User: The target is a MarR family transcriptional regulator from Dehalococcoides: MTHTLKLSTFDIWGIIMQARAVAYNVRRKELIEQDLTPEQAGILSILHKGKNRIITPALIAKEYLREPHTISVILKRMEEKGLIALNKNLTRRNMIRVTLTEKGDAARADAFRLDRTSKLFKNLSDDETKTLYSLLTKVMANAAEALAESESDANRDLSIFHEYDNKIQSENFP

The starting design is a 63-residue minibinder: MLSEEDLAFLADSGAFDGLLTKAIKEAYRIAKKKGMSPEDIPKYVEKAIEYAFEKAIKSLEKN

A model of the two together, with the target as the first chain:
């Protein structure tokens, strides 16, 4: 006779929180083994995606939502490791351009291979993966309803979000 | 669809956590205004999240 496991809503909430914590620890471990912090890996990714643009410390701070001083400290350390170059852009008057070195791009590629992180899902079939994604998306949709019911959103200033919200509506949601 | 690198970046940084919450709430509000059935709302929310993050990430690739 097989056991029928009866799961409460709290059991599901708990396993989601535990799964997140474990997944995060696995990710940190694989980055530490590559001599990277999560911030450094993220900056390498920003530079890779922005290779056709002029990327400055100010832009990185804005995109990463960090203080400019904090970004500057991280960038100096990354330059010391040979992962990036800091180049003065005389055409732009005292601008510092941040660029990815060959070593930095290789480190980025290694960091985002996700070797340890992907192993968390190795025993899931394609159908199980699709089902998991769908179920978690339902939970996230319910979170929006619960958040709206627990607050008076009429008194919130959403002005920063209005520009973004208009882009979502105009581009994909008639 | 976000790449595995994009998803790992978002998870590593936490940079878009606030945007995630806003995108979910606005997608839900729009879906309700459209009269969308409850079984369709999760997929709509999923697409709105993907769209929001894709636009944020693509801003780094322009030019």
């Amino acid at each position: 006779m097989t056991h029928t496991l009866k799961l409460s809503t709290f059991d599901i909430w708990g396993i989601i929180m535990q799964a997140r914590a474990v997944a995060y620890n696995v990710r940190r471990k694989e980055l530490i083994e590559q001599d990277l912090t999560p911030e450094q890996a993220g900056i390498l990714s920003i530079l890779h995606k922005g290779k056709n643009r002029i990327i400055t410390p100010a832009l990185i701070a804005k995109e990463y939502l960090r203080e400019p001083h904090t970004i500057s400290v991280i960038l100096k350390r990354m330059e010391e490791k040979g992962l990036i170059a800091l180049n003065k852009n005389l055409t732009r008057r005292n601008m510092i351009r941040v660029t990815l070195t060959e070593k930095g791009d290789a480190a980025r590629a290694d960091a985002f291979r996700l070797d340890r992180t992907s192993k968390l899902f190795k025993n899931l079939s394609d159908d199980e993966t699709k089902t998991l994604y769908s179920l978690l998306t339902k939970v996230m949709a319910n979170a929006a309803e619960a958040l709206a019911e627990s607050e008076s959103d009429a008194n919130r200033d959403l002005s920063i979000f209005h520009e973004y919200d208009n882009k979502i509506q105009s581009e994909n949601f008639p | 669809m976000l790449s595995e690198e994009d998803l790992a970046f978002l998870a590593d940084s936490g940079a878009f956590d606030g945007l995630l919450t806003k995108a979910i709430k606005e997608a839900y509000r729009i879906a309700k205004k459209k009269g969308m059935s409850p079984e369709d709302i999760p997929k709509y929310v999923e697409k709105a999240i993907e769209y929001a993050f894709e636009k944020a990430i693509k801003s780094l690739e322009k030019n």

Where does it sit?

Model: It spreads three helices over a mostly helical site. Binder helix 1 lies by target R27, S45, K49, Y64, R108 and F112. Helix 2 meets target A144, E145, L147 and F161, while helix 3 runs past target Y133, T137 and Y164 and ends near R53. All structures and binding effects here are predicted, not measured. Each candidate edits the parent sequence, meaning the best binder so far, and is compared with it.

User: Tell me whether D6F+Y28F leaves predicted binding better or worse.

Model: Worse. In the parent, binder D6 forms a salt bridge with target K49, and binder Y28 rests against target A144 and E145. The candidate cannot be placed reliably. Phenylalanine cannot pair with lysine's charge, which may matter, but the loss of the tyrosine hydroxyl could also contribute.

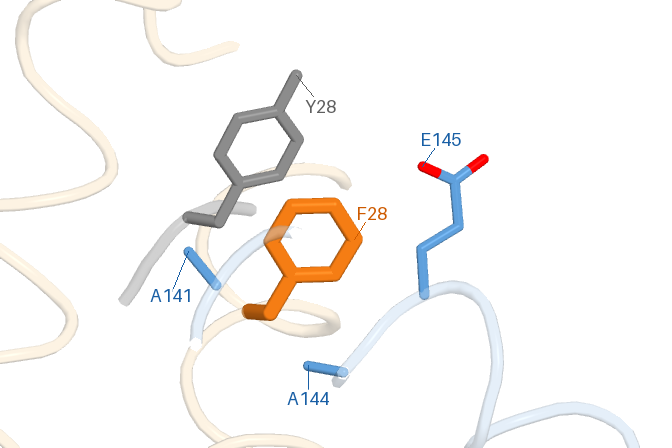
Y28F beside target A141, A144 and E145, with the old side chain gray, the new one orange and target residues blue. Here and below, any dashes link polar atoms that lie close in one sampled model; the discussion ignores those that don't recur across predictions.

User: Is K22W+E26N a predicted upgrade or downgrade?

Model: Neither; a sideways move, so the parent stays. Both original helix 2 residues lean on target F161. Binder W22 keeps that contact and adds target L158, while N26 has no lasting partner. The changes may offset each other, or both may matter little.

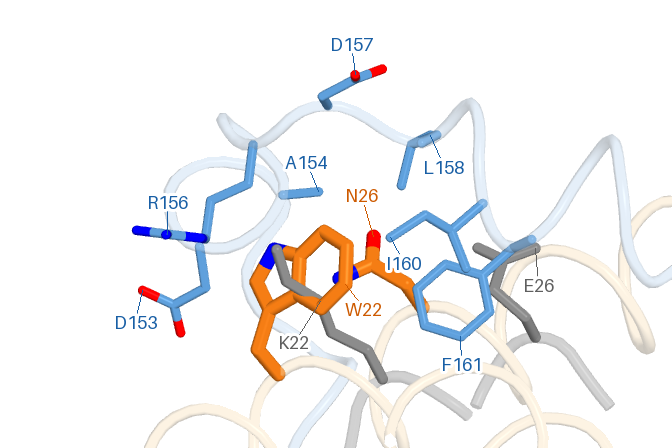
K22W+E26N near target R156, L158 and F161.

User: How does D12W+E50Y alter recognition of the target?

Model: Recognition is predicted to worsen, and the binder's position becomes uncertain. Binder D12, in helix 1, pairs with target R27 and touches P38, whereas binder E50, in helix 3, has no consistent contact. Trading that salt bridge for a bulky ring is the likelier cause, though it isn't tested alone.

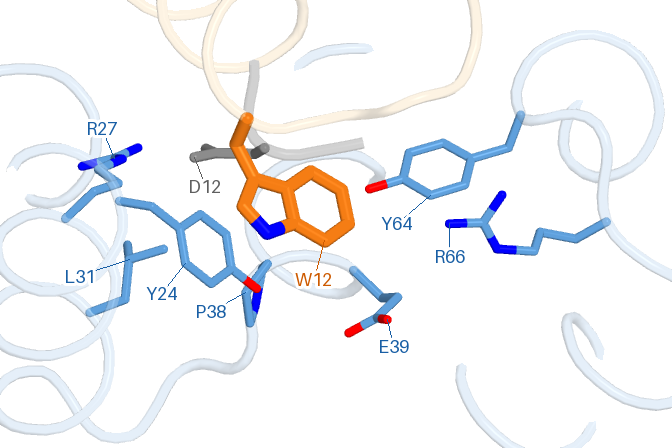
D12W laid onto the parent's pose, near target Y24, R27 and P38.

User: Is E5L+K47E bad news for binding?

Model: Yes, predicted binding suffers. Binder E5 hydrogen-bonds to target S45, forms a salt bridge with R108 and lies against F112. Binder K47, in helix 3, only grazes target F173. No trustworthy arrangement emerges for the candidate, plausibly because leucine supplies neither of E5's polar interactions, although K47E may share the blame.

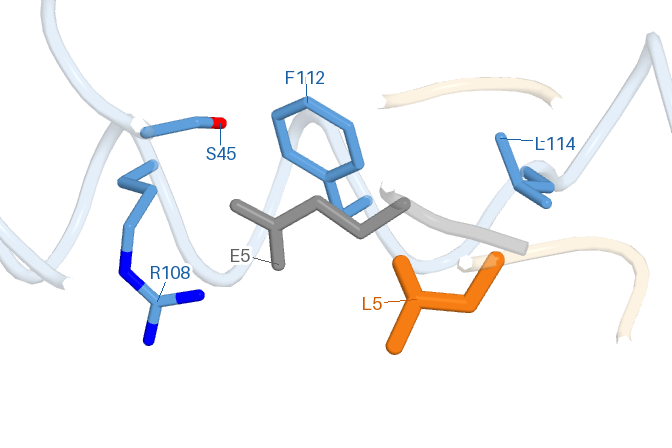
E5L with target S45, R108 and F112.

User: Would you expect P42Q+N63S to loosen the binder's hold?

Model: No, the predicted hold is about unchanged, and neither edit is kept. Binder position 42, in helix 3, shifts from target K138 to A141, and the tail serine brushes target N52 and R53 as the asparagine does. Binder K25 gains a salt bridge with target E151, and Y28 and V45 add packing, without a clear net benefit.

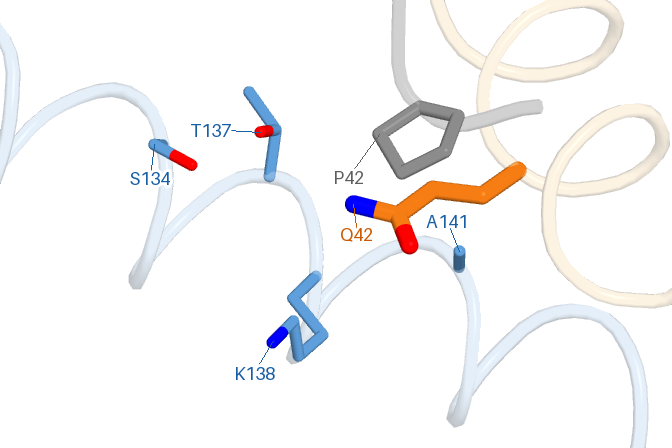
P42Q near target T137, K138 and A141.

User: Assume E5K+L60R+K62R is introduced. Is binding predicted to drop?

Model: Yes, it is, and the model finds no dependable fit. E5K puts a positive charge where glutamate pairs with target R108. L60R charges a helix 3 residue that nestles against target I46 and E63, while K62R alters a light touch on target R53. Repulsion at position 5 is plausible, but the effects can't be separated.

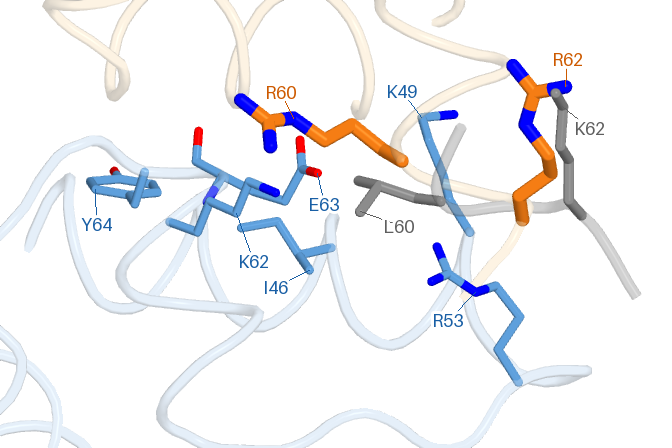
L60R+K62R laid onto the parent's pose, near target I46, K49, R53 and E63.

User: Does D6W+Y51Q make predicted binding better or worse?

Model: Worse. It removes binder D6's salt bridge with target K49 and the helix 3 tyrosine ring that lies along target K167. The docking becomes unreliable. Both aromatic replacements of D6 fare poorly, suggesting that its charge is useful, though each comes with another edit.

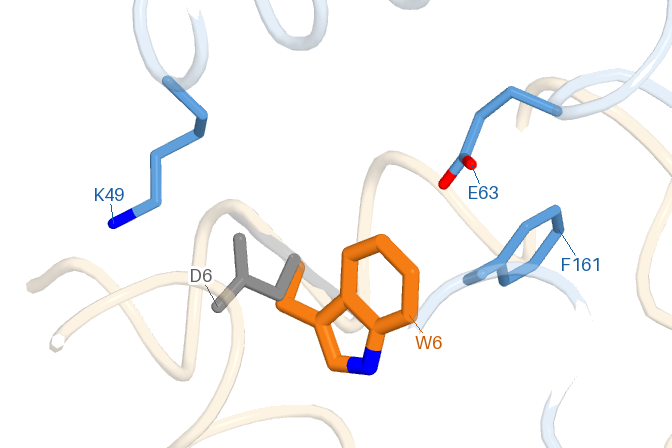
D6W with target K49, E63 and F161.

User: Would E4K+S13T be an upgrade or a downgrade?

Model: A predicted upgrade, and it becomes the parent sequence. Binder E4, in helix 1, just skims target L114; lysine settles against it and donates a hydrogen bond to the backbone of target R113. In the following loop, binder S13 contacts target Y64, whereas threonine lightly meets P38 and G42. The lysine's new bond is an appealing explanation, but credit belongs to the pair.

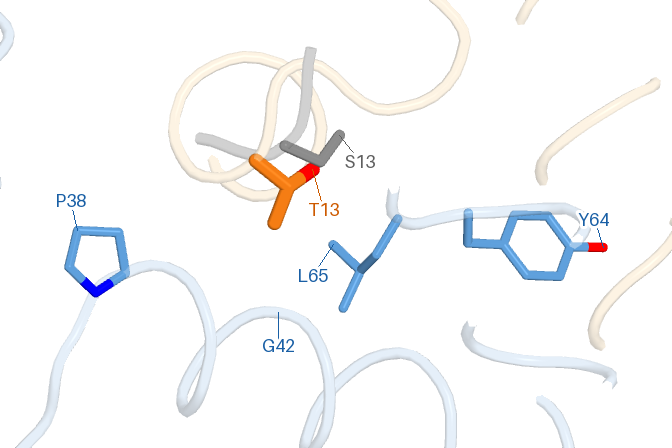
S13T among target P38, G42 and Y64.

User: What does E5R do to recognition?

Model: Predicted recognition worsens sharply, with no credible placement left. This lone edit isolates binder E5, the partner of target S45, R108 and F112. Leucine, lysine and arginine all lack its carboxylate, and all appear in poorer candidates, so the site seems to need an acid that accepts serine's hydrogen bond and balances R108.

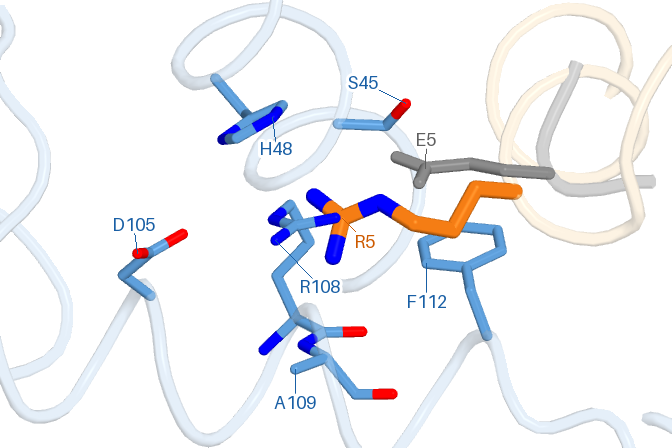
E5R laid onto the parent's pose, near target S45, R108 and F112.

User: Is K4L+K47F+I57T bad news?

Model: Yes, predicted binding suffers badly. Leucine cannot make binder K4's side-chain bond to the target R113 backbone. In helix 3, phenylalanine replaces a lysine now touching target N172, and threonine shrinks the nonpolar surface offered to target K49. The binding geometry is too uncertain to show which change hurts.

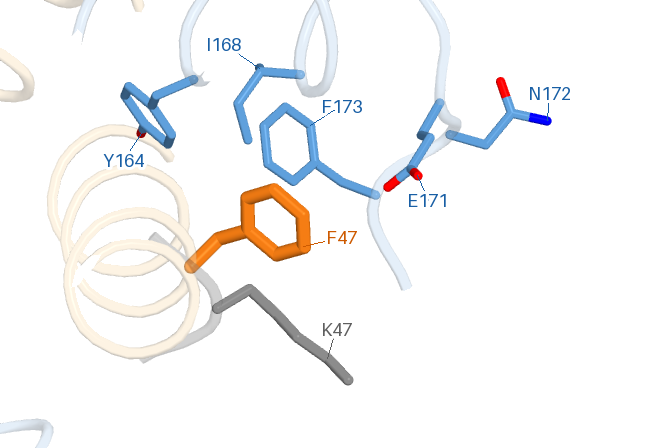
K47F near target I168, N172 and F173.

User: Should Y44L loosen the hold?

Model: Yes, it is predicted to loosen. Binder Y44, in helix 3, sits against target I168; leucine keeps that and adds Y164, and binder T21 gains target L147. However, binder K34 loses its salt bridge with target D165, and binder R29 leaves target R156, a like-charged neighbor. The tyrosine may help position helix 2, since the local contacts don't explain the drop.

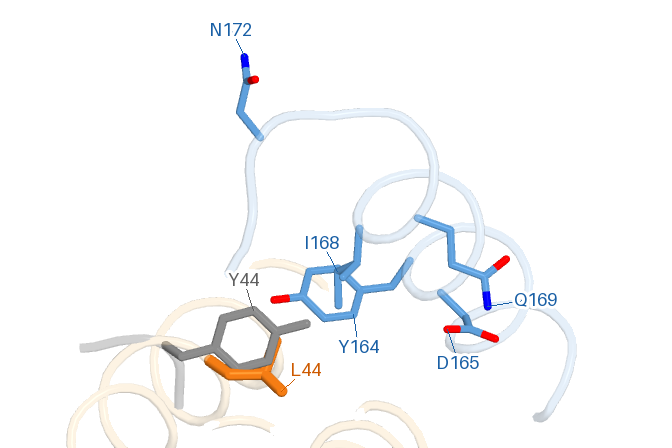
Y44L beside target Y164, D165 and I168.

User: With T21I+E46D+K47R, is binding predicted to drop?

Model: No, it's predicted to rise, and all three edits join the parent sequence. In helix 2, isoleucine turns a faint contact with target L147 into nonpolar packing. Binder E46 only rests on target Y133, while the shorter aspartate also hydrogen-bonds to it and touches T137. Binder position 47 moves from target N172 to F173, whose ring can suit arginine. Any of these could contribute.

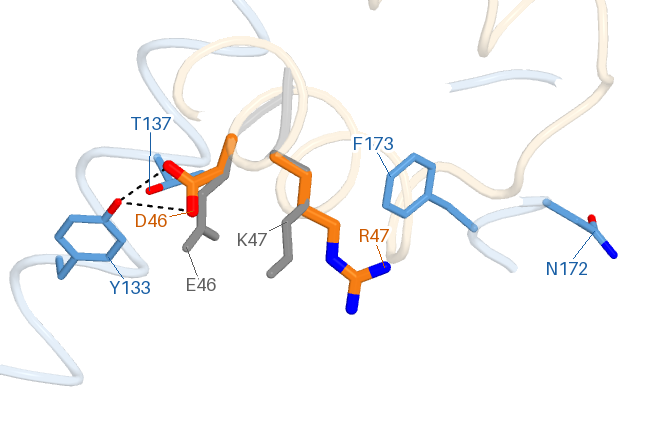
E46D+K47R with target Y133, T137, N172 and F173.

User: Tell me whether A15H makes predicted binding better or worse.

Model: Far worse. Binder A15, in the loop after helix 1, sits at the fringe of target E63 and Y64. Histidine presses against Y64 and hydrogen-bonds to its backbone, so the contacts don't explain the loss. The larger side chain may strain the loop or bury polar atoms unfavorably.

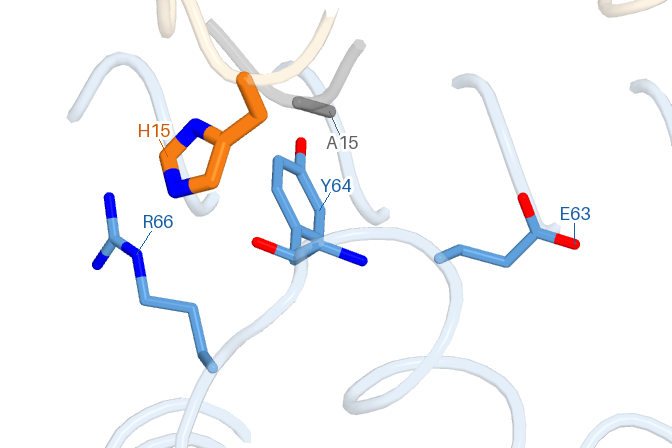
A15H near target E63, Y64 and R66.

User: Is I49Y+L60D an upgrade or a downgrade?

Model: A large predicted downgrade. In the parent's helix 3, I49 grazes target M140, while L60 lies against target K49 and E63 and bonds to R53 through its backbone. The candidate docks differently, with binder Y49 against target K49 and binder D60 hydrogen-bonded to target T56. Both charged replacements of L60 accompany losses, hinting at a nonpolar preference, though neither is isolated.

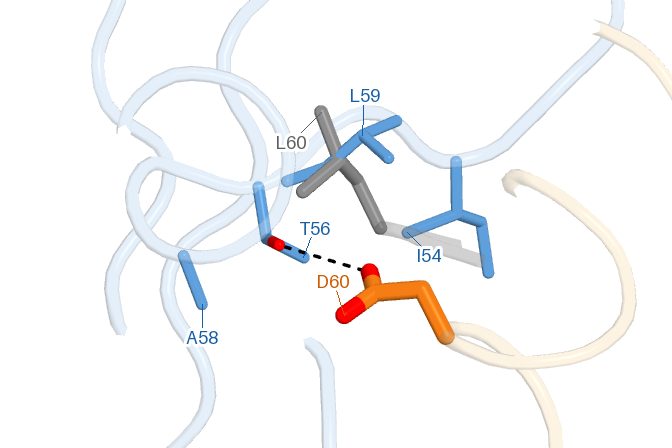
L60D near target I54, T56 and L59, with the old binder laid onto the new pose.

User: How does P42T+A52S change recognition?

Model: It is predicted to worsen. Binder P42 now fits against target T137, K138 and A141, and threonine retains only A141. Further along helix 3, serine loses alanine's slight contact with target I160. Reduced packing may contribute, but the neutral P42Q candidate also touches only A141 there, so proline doesn't look indispensable.

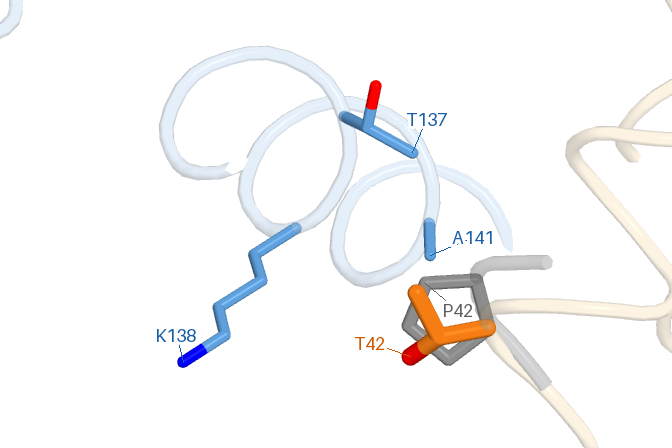
P42T with target T137, K138 and A141.

User: Is Y28E bad news for binding?

Model: Yes, predicted binding suffers. Binder Y28 covers target A144 and E145 and, in this parent, hydrogen-bonds to E145. Glutamate instead touches target A141, N142 and A144 and bonds to the backbone of A143 and A144, while binder I24 slides from A144 to M140. Those bonds apparently don't make up for losing the tyrosine and placing an acid near E145.

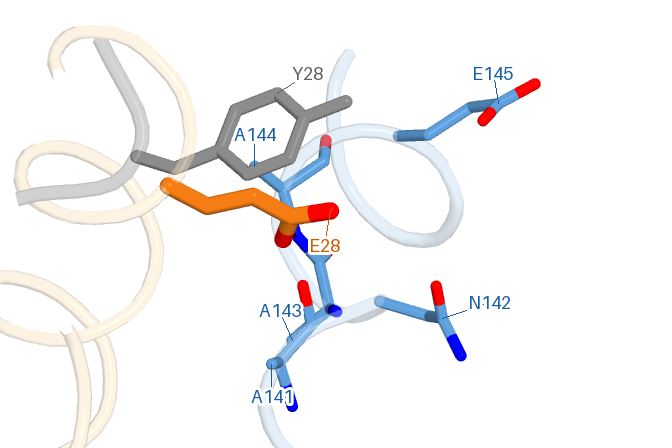
Y28E along target A141, N142, A143, A144 and E145.

User: Would you expect D12N+E26A to weaken the hold?

Model: Yes, the predicted hold loosens greatly, and no convincing complex forms. Asparagine resembles binder D12 in size but cannot make its salt bridge with target R27. Alanine trims the side chain touching target F161. Since E26N loses that contact in a neutral candidate, the missing charge at position 12 is the stronger suspect.

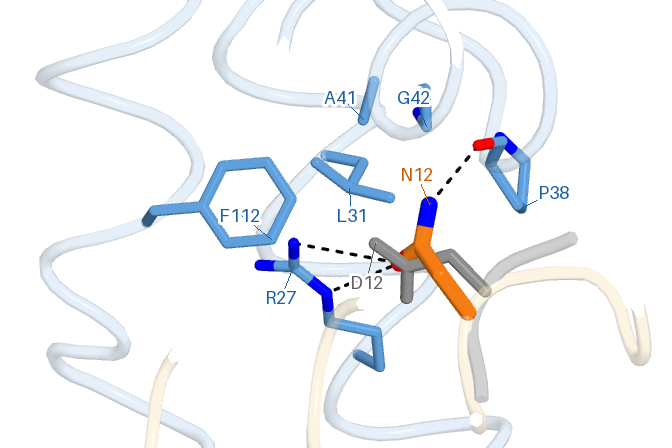
D12N near target R27, L31 and P38.

User: Assume P42T+D46E+K62N goes in. Does predicted binding drop?

Model: Yes, it drops. Binder T42 keeps only target K138, and E46 keeps target T137 but loses Y133 and its hydrogen bond. Binder N62 preserves the backbone bond to target R53, though binder L60 loses its own. New links from binder R29 to target D153 and binder Y44 to target D165 seem not to compensate. This fits a preference for aspartate at 46 without proving one.

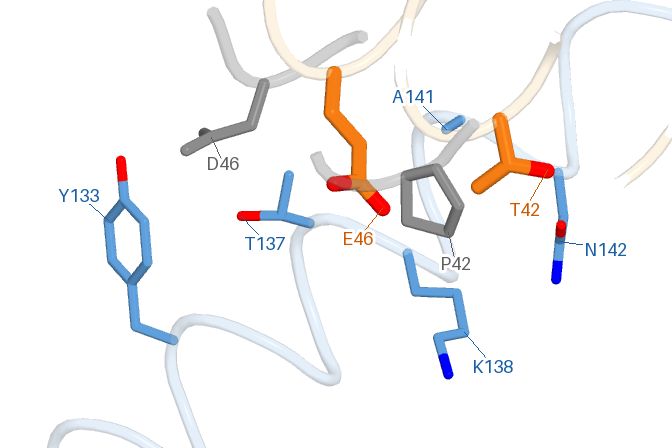
P42T+D46E near target Y133, T137, K138 and A141.

User: Does I24A leave predicted binding better or worse?

Model: Far better, and it becomes the parent sequence. Binder I24, in helix 2, presses on target A144, which alanine only brushes. Binder V45 loses target A141, but binder E5 gains a salt bridge with target K49, and binder T13 settles against target P38 and E39. Removing bulk may let the whole binder seat more comfortably, though that is an inference from distant changes.

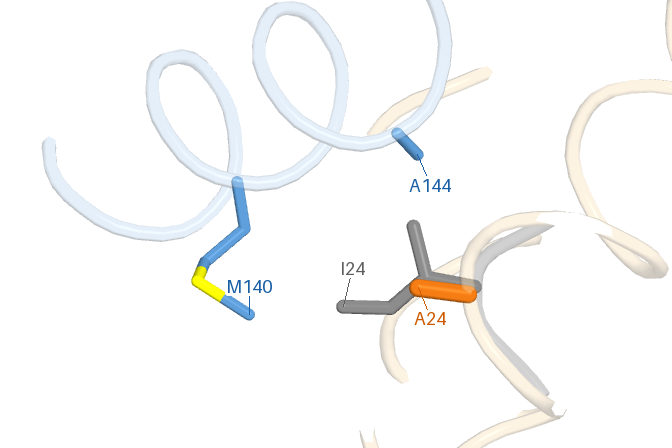
I24A beside target M140 and A144.

User: Which design comes out best overall?

Model: The one carrying E4K+S13T+T21I+I24A+E46D+K47R. It is predicted to bind far better than the start, with a confidently modelled interface.

Its sequence is: MLSKEDLAFLADTGAFDGLLIKAAKEAYRIAKKKGMSPEDIPKYVDRAIEYAFEKAIKSLEKN

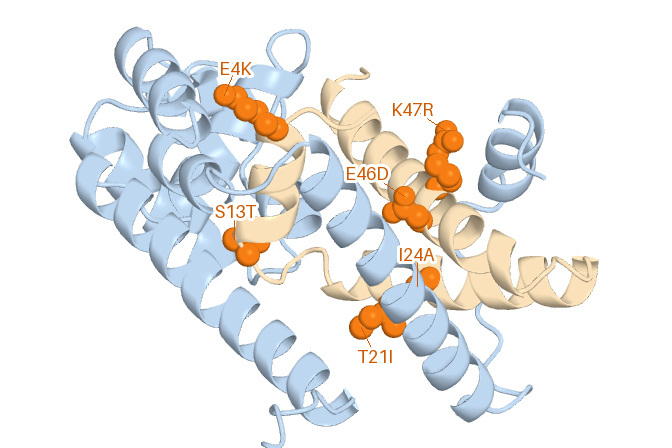
The whole final complex, with the target pale blue, the binder pale orange and side chains that differ from the start as orange spheres.

User: So what does this target want from a binder?

Model: The predictions favor an acidic face on binder helix 1. The clearest case is E5, which meets target S45, K49 and R108. Combined edits also support binder D12 against target R27 and binder D6 against target K49. Binder K4 bonds to the target R113 backbone, and binder F9 covers target G42, I46 and Y64, although F9 is never varied.

Lone edits favor small side chains at binder 15 and 24, facing target Y64 and A144, and tyrosines at binder 28 and 44, by target E145 and I168. With less direct support, the predictions favor binder T13 by target P38, a nonpolar residue at binder 21, aspartate at binder 46 for target Y133, arginine at binder 47, which ends up paired with target E171, and leucine at binder 60 by target K49 and E63.

They argue against neutralizing or reversing the helix 1 acids, adding bulk at 15 or 24, putting an acid at 28 and charging position 60. Extra contacts alone are a poor guide: A15H adds a hydrogen bond and is predicted to bind far worse, while I24A gives up local packing and is predicted to bind far better.